# Substitutions in a minibinder against an archaeal UspA-related protein

The target is an archaeal nucleotide-binding protein related to universal stress protein UspA.

Target sequence: MHLLLCLGPGEPAVDAFDSAVERATEADDDVTVAVFGDSEDRERLTAHARDRLEGVDVPAELRELESDPASRLVELAEEEGVDRIVLSGGERSPLGKIQLSRVAEFVLLNATTTVTLIR

Starting binder sequence: GEVIYEEITIPPKPPPPKKDGKSTYYKVLEYTVVDEDGNEITYYKRAKATYTYKYNKKTGKYTPLSLDIEEGEEITEDELQ

Folding the sequences together gives this model.
């Protein structure tokens, strides 16, 4: 498969990304990584992504999203023809609802691509 | 063993209706879990997905407003048929 791995600020998003890279490597999936956040976060997250991808033997591309990251994720998924968009999130609320970040909600509302949330 | 990894796979959104308001769809979500021993298990739950949009009939454009996904009961592979 070709995966779009989304990497934003926060420890849960970084943990989800690391897990997704490991699983993509095991499955021989192709990877596009999209990094978003403010400029300081993007610099740190880009460095993190490059470190993780340097050791893997799968085709990988890295993109930084400077503005309107949710909209750009949907556009990028279409441009690259990805099979899945992978994001962190999906914790169950006390009311039985799946918690969605603003980015995840926008992606799920606008993309025609299968979405995987890593809890 | 104790679950250390869980992912939820959500199928693509349905085509929006040509109207304002909420549209409710019942979906099957696929869950994959890995425990501390490395065992991988896939299971399924029903979910009630409510999409809210605004439809502009003059332009034919949809403005998505919100999505609410409520997990339901776990189902077996037999029930997927």
């Amino acid at each position: 498969m070709h995966l779009l791995l989304c990497l934003g600020p926060g420890e849960p998003a970084v943990d989800a990304f690391d897990s997704a890279v490991e699983r993509a490597t095991e499955a021989d999936d192709d990877v596009t990584v999209a990094v978003f956040g403010d400029s300081e976060d993007r610099e740190r997250l880009t460095a993190h992504a490059r470190d993780r991808l340097e050791g893997v033997d799968v085709p990988a591309e890295l993109r930084e999203l400077e503005s309107d990251p949710a909209s750009r994720l949907v556009e990028l998924a279409e441009e690259e023809g990805v099979d899945r968009i992978v994001l962190s999130g999906g914790e169950r609320s006390p009311l039985g609802k799946i918690q969605l970040s603003r980015v995840a909600e926008f992606v799920l509302l606008n993309a025609t691509t299968t979405v995987t949330l890593i809890r | 063993g104790e679950v250390i990894y869980e992912e939820i796979t959500i199928p693509p959104k349905p085509p929006p209706p040509k109207k304002d308001g909420k549209s409710t769809y019942y979906k099957v979500l696929e869950y994959t879990v890995v425990d501390e021993d490395g065992n991988e298990i896939t299971y399924y739950k029903r979910a009630k997905a409510t999409y809210t949009y605004k439809y502009n009939k003059k332009t034919g454009k949809y403005t998505p407003l919100s999505l609410d996904i409520e997990e339901g009961e776990e189902i077996t592979e037999d029930e997927l048929q």

All structures and outcomes described here are computed predictions of the interface, not laboratory measurements.

(1) I8L+I69P underperforms the starting design, the current lead, by a wide margin in silico. Binder L8 keeps the backbone hydrogen bond to target L117 but packs against target I98 and L117 instead of G90 and R119. Binder P69, lacking an amide hydrogen, loses both backbone pairing and packing with target I98, and the binder shifts. Either substitution could be responsible, and neither is kept.

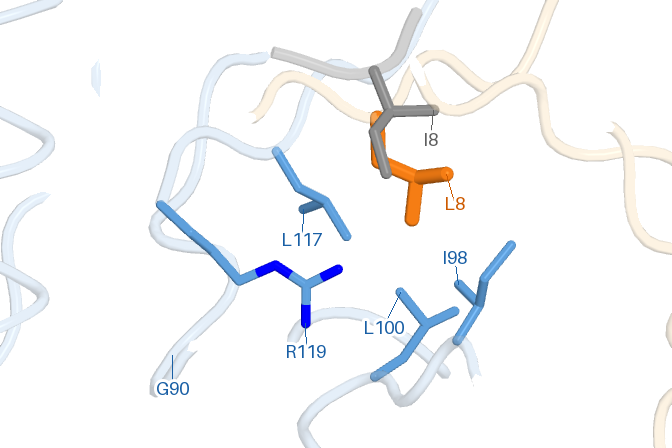
I8L near target G90, I98, L117 and R119, with the old side chain gray, the new one orange and target residues blue. Here and below, any dashes link polar atoms that lie close in one sampled model; the description keeps to bonds found in a majority of the models.

(2) Y5D+T9N underperforms the current lead in silico and is dropped. In the binder's first strand, Y5 lies against target S19, R23 and I118, whereas D5 only hydrogen-bonds to S19. Binder N9 preserves the hydrogen bonds to target R84 and T116, making lost aromatic packing the likelier cause.

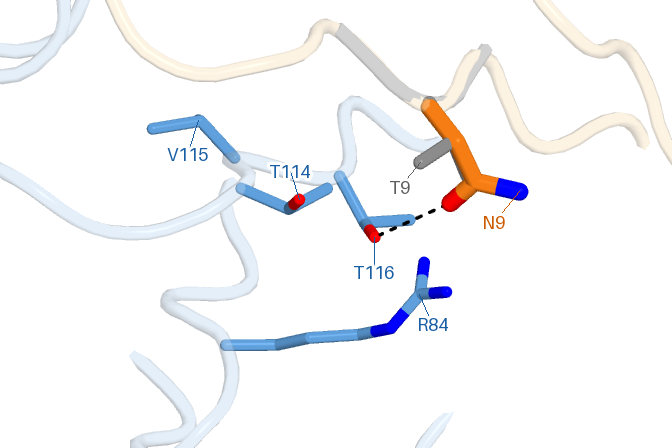
T9N beside target R84, T114 and T116.

(3) With E7D+P12Q, the design underperforms in silico and the current lead stands. The shorter binder D7 still touches target T116 and I118 but loses the salt bridge to R23. Binder Q12 exchanges proline's packing along target T112 to T114 for a hydrogen bond to the T112 backbone. Either change may contribute.

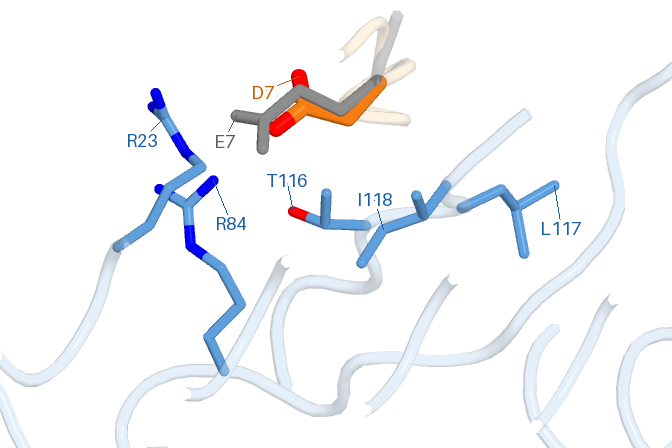
E7D with target R23, T116 and I118.

(4) E7D+I69F underperforms heavily in silico and is discarded. Here binder D7 keeps the salt bridge to target R23 but leaves I118, while binder E40 loses its own bridge to that arginine. Binder F69 retains isoleucine's contacts with target I98. The ring may fit less well, but the contacts do not explain so large a decline.

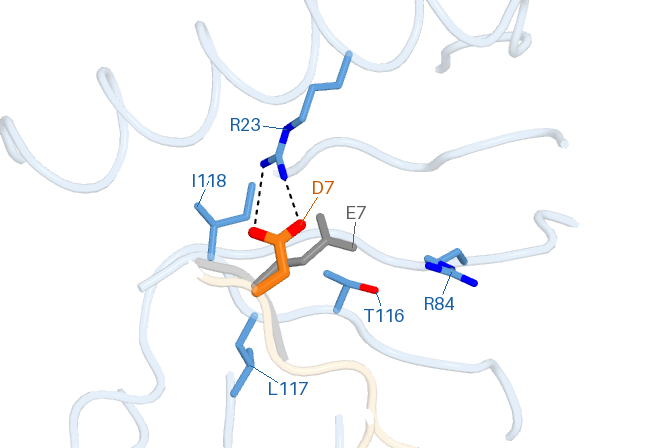
E7D amid target R23, R84, T116 and I118.

(5) I8V+Y31T roughly matches the current lead in silico and is not adopted. Binder V8 leaves target G90 but keeps the backbone bond to L117 and packs against L117 and R119, so a smaller branched side chain appears sufficient. Binder position 31, in the second strand, only grazes the target with either residue.

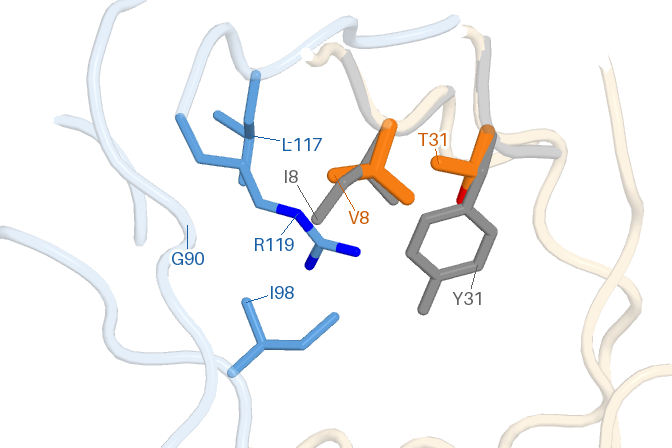
I8V and Y31T near target G90, I98, L117 and R119.

(6) E6Q+D68E makes little difference in silico, leaving the current lead in place. Binder Q6 replaces the salt bridge to target R119 with a hydrogen bond and keeps the backbone pairing and packing, suggesting that the charge is dispensable. Binder E68, like aspartate, forms a salt bridge with target K97.

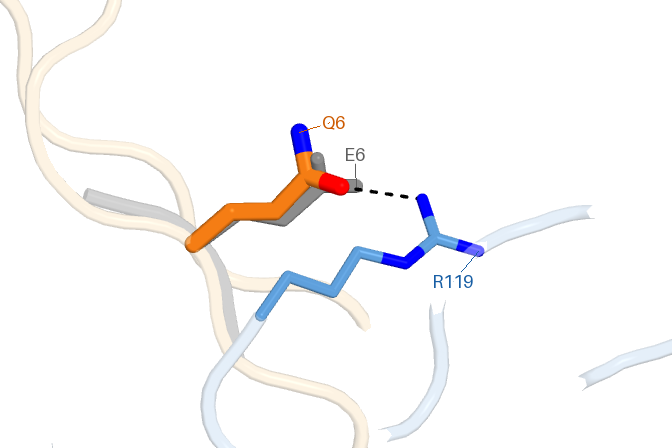
E6Q beside target R119.

(7) T9Q+I10V performs on a par with the current lead in silico and is not retained. Binder Q9 still hydrogen-bonds to target R84 and T116 and adds packing against T114 and T116. Binder V10 preserves the backbone bond to target V115 and the hydrophobic contact with L108 and L117. Conserved chemistry probably explains the tolerance.

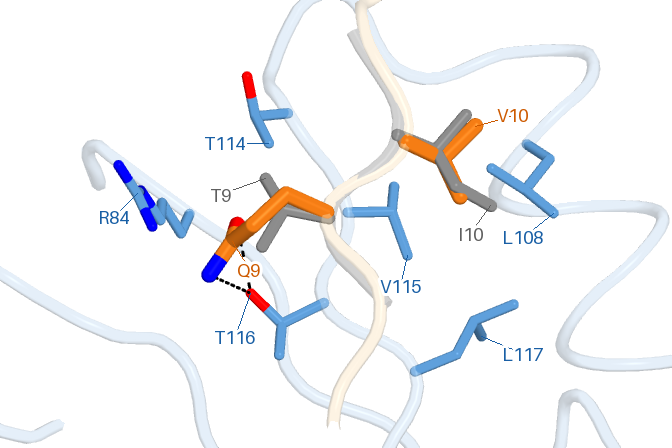
T9Q and I10V with target R84, L108 and T114 to L117.

(8) E6P+D68E falls far short of the current lead in silico and is dropped. Binder P6 keeps a backbone bond and packing with target R119 but loses the salt bridge, and binder Y5 separates from target I118. Binder E68 still pairs with target K97. Since this design differs from design 6 only at position 6, proline is implicated, plausibly because its constrained backbone distorts the strand.

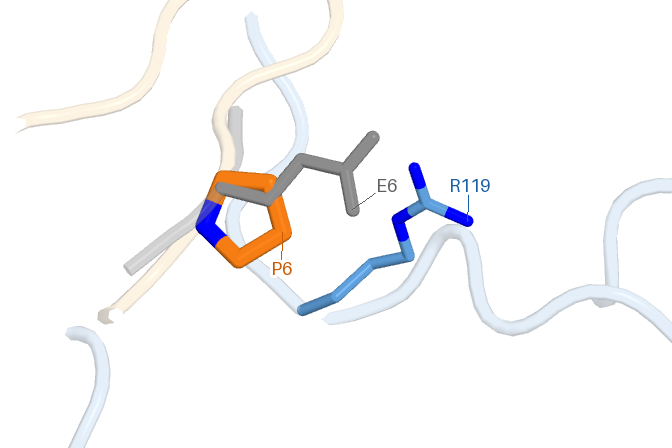
E6P beside target R119.

(9) The E7R+E71V design underperforms in silico and is set aside. Binder R7 places a positive charge beside target R23, which also loses contact with binder Y5. In the fourth strand, binder V71 keeps its contacts with target G96 and I98 but forfeits the salt bridges to R92 and R119. Repulsion between the arginines is a plausible cause, though it is not isolated.

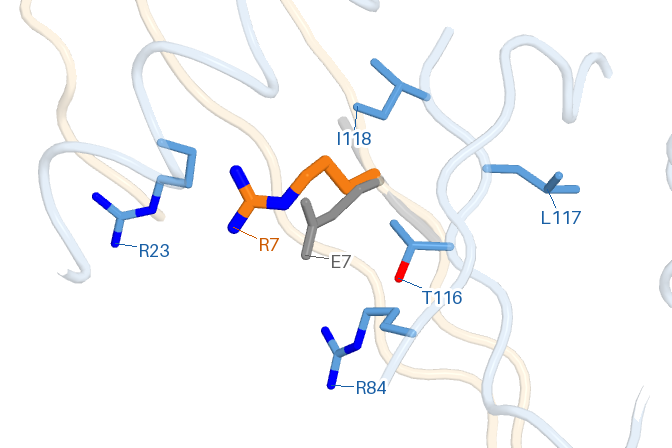
E7R with target R23, T116 and I118.

(10) L29M+V34D underperforms the current lead in silico, and neither substitution is kept. Both lie in the binder's second strand, where the original residues only brush the target. Binder M29 now packs against target I98, and binder D34 forms a salt bridge with target R23. These added contacts leave the decline unexplained.

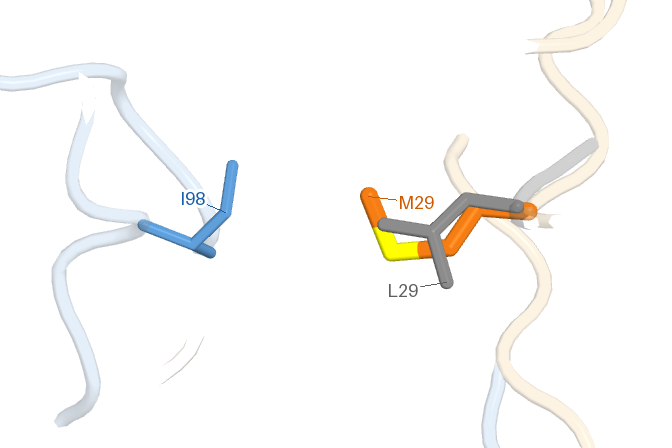
L29M beside target I98.

(11) K13P+P64Q is about level with the current lead in silico and does not replace it. Binder P13 largely gives up lysine's packing against target L109 and N110. Binder Q64 moves from target L109 to E105 and F106 and hydrogen-bonds to the R102 backbone. Binder Y51 and Y53 gain contact with target L109, perhaps offsetting losses that include the salt bridge from binder E7 to target R23.

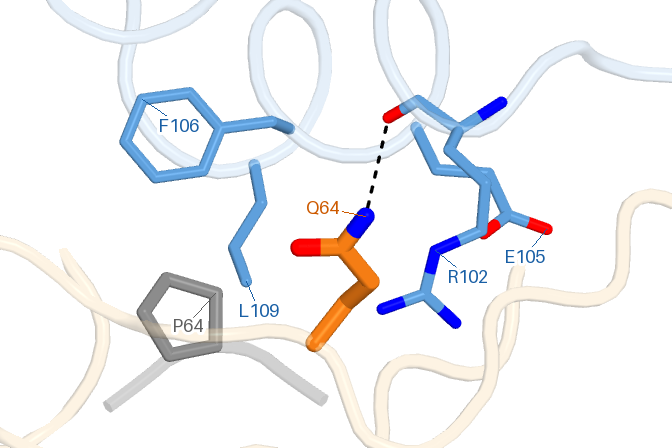
P64Q near target R102, E105, F106 and L109, with the old binder laid onto the new pose.

(12) E70Q+E71Y leaves performance essentially unchanged in silico and is not adopted. Binder Q70, at a previously marginal position, hydrogen-bonds to the backbone of target L95 and G96. Binder Y71 loses the salt bridges to target R92 and R119 but lies against R92, G96 and K97. These contacts, with a new bridge from binder E6 to target R92, may compensate.

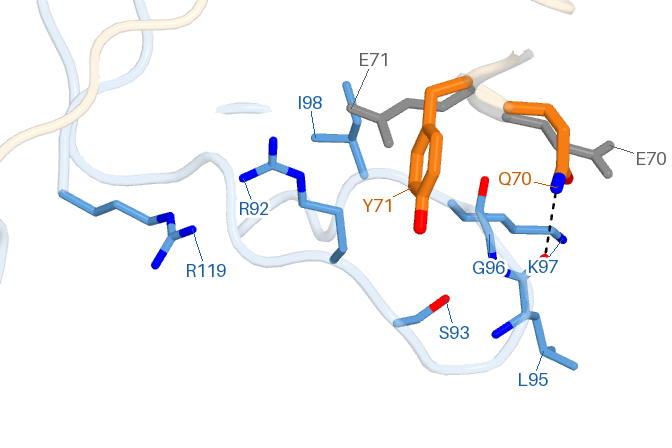
E70Q and E71Y with target R92, L95, G96, K97 and R119.

(13) E6I+K13P performs much like the current lead in silico and is not kept. Binder I6 still packs against target R119, but its backbone now pairs with target L117, while binder I4 takes over the pairing with R119. Binder P13 has no stable target contact. The first strand appears to slip in register at little cost.

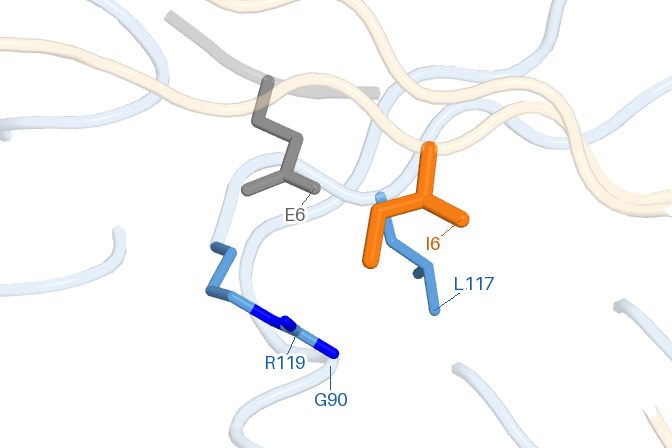
E6I near target G90, L117 and R119, with the old binder laid onto the new pose.

(14) K13P+P64A brings no clear change in silico, so the current lead stays. Binder P13 loses the packing against target L109 and N110 and only skims L108 and A111. Binder A64 touches target L109 as proline does. Together with designs 11 and 13, this suggests that the loop lysine is replaceable.

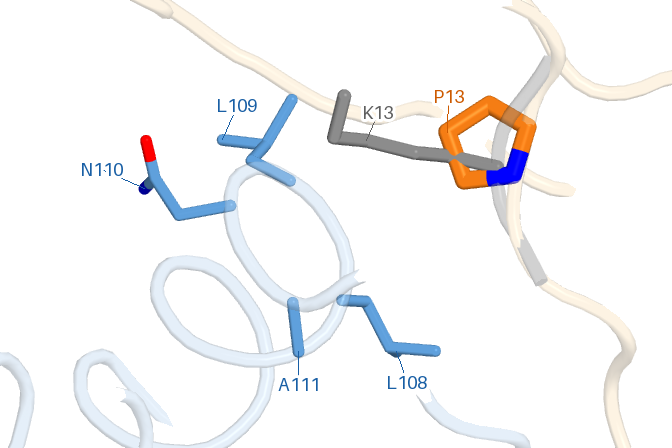
K13P beside target L108, L109, N110 and A111.

(15) K27L+E30V outperforms the current lead in silico and takes its place. Neither second-strand position contacts the target consistently, before or after. Elsewhere, binder Y51 gains packing against target L109, and binder K13 trades contact with target N110 for a hydrogen bond to the L109 backbone. Binder K45 also approaches the like-charged target R92. The hydrophobic pair may act indirectly by stabilizing the binder's sheet, and their separate contributions are unknown.

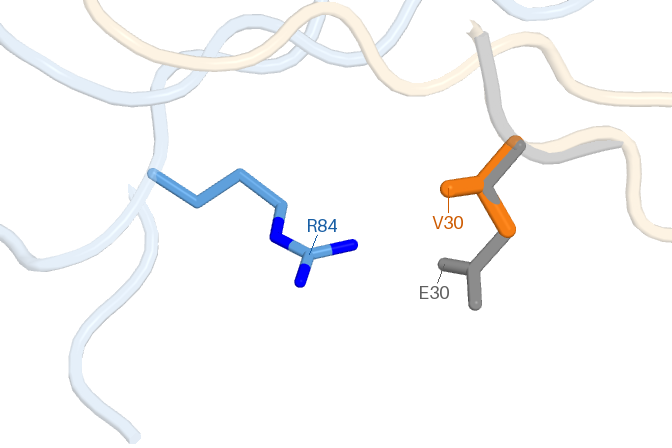
E30V with target R84.

(16) Y62S+P64G, added to K27L+E30V, roughly equals the current lead in silico and is not carried forward. Binder S62 keeps the contact with target L109 and its backbone hydrogen bond to target N110, but no longer packs against the latter. Binder G64 loses most of proline's packing with target E105, F106 and L109. New contacts from binder P15 to target T112 and binder K61 to target N110 may compensate.

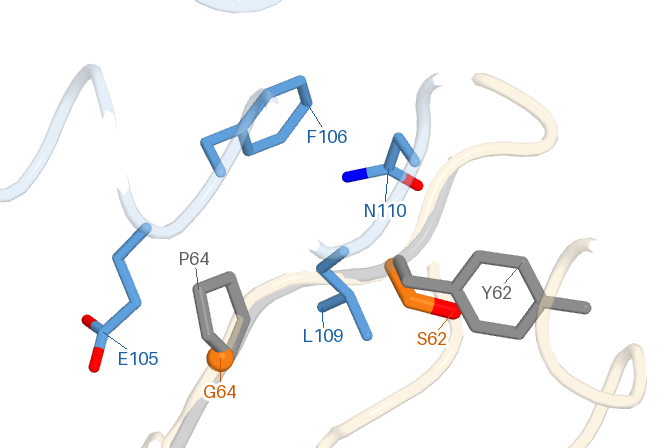
Y62S and P64G near target E105, F106, L109 and N110.

(17) With D20E+V34I, the design outperforms the current lead in silico and succeeds it. Binder loop position 20 makes no lasting target contact with either residue, and binder I34, like valine, only grazes target R23. Binder I69 loses its backbone bond to target I98, and binder E71 its salt bridge to target R119. The contacts do not account for the gain, which may arise within the binder's fold.

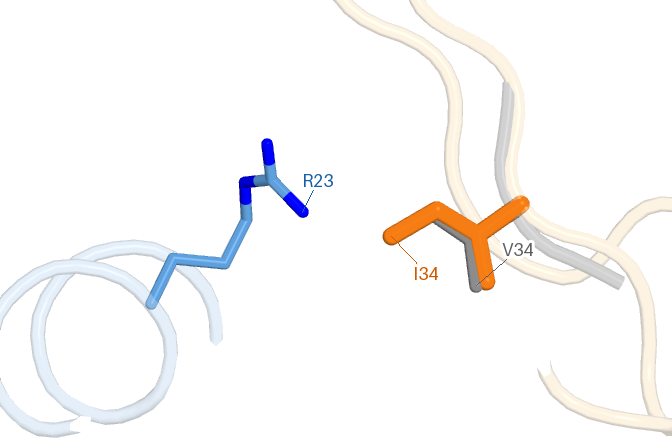
V34I beside target R23.

The best design overall is design 17, carrying D20E+K27L+E30V+V34I. It far outperforms the starting design in silico, and its interface is predicted with confidence.

Final binder sequence: GEVIYEEITIPPKPPPPKKEGKSTYYLVLVYTVIDEDGNEITYYKRAKATYTYKYNKKTGKYTPLSLDIEEGEEITEDELQ

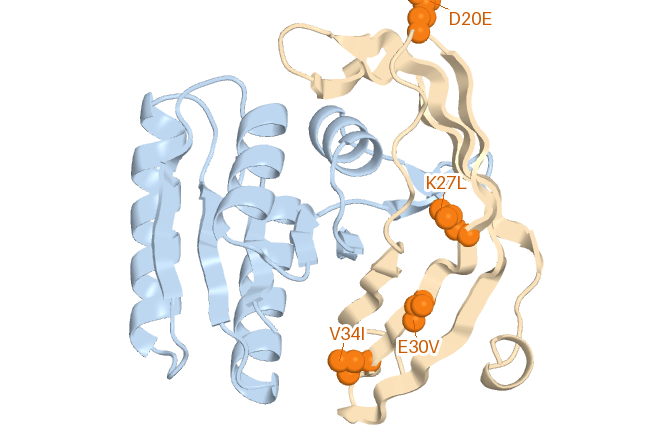
The final complex, with the target pale blue, the binder pale orange and side chains that differ from the start shown as orange spheres.

The predictions favor a binder whose first strand pairs with target V115, L117 and R119 through the backbone of positions 10, 8 and 6. Along this strand they favor an aromatic residue at 5, glutamate at 7 facing target R23, branched hydrophobic residues at 8 and 10, and a hydrogen-bonding side chain at 9 for target R84 and T116, followed by proline at loop position 12. In the fourth strand, aliphatic binder L67 and I69 cover target L100, L108 and I98, and an acid at binder position 68 meets target K97. Binder positions 13, 62, 64 and 71 accept more varied chemistry.

The predictions disfavor proline at binder position 6. Designs with proline or phenylalanine at 69, aspartate at 5 or 34, or aspartate or arginine at 7 also fare worse, although each carries another substitution. Added contacts alone do not ensure a better prediction: the gains come from paired substitutions that leave the interface side chains in place and make the second strand more hydrophobic.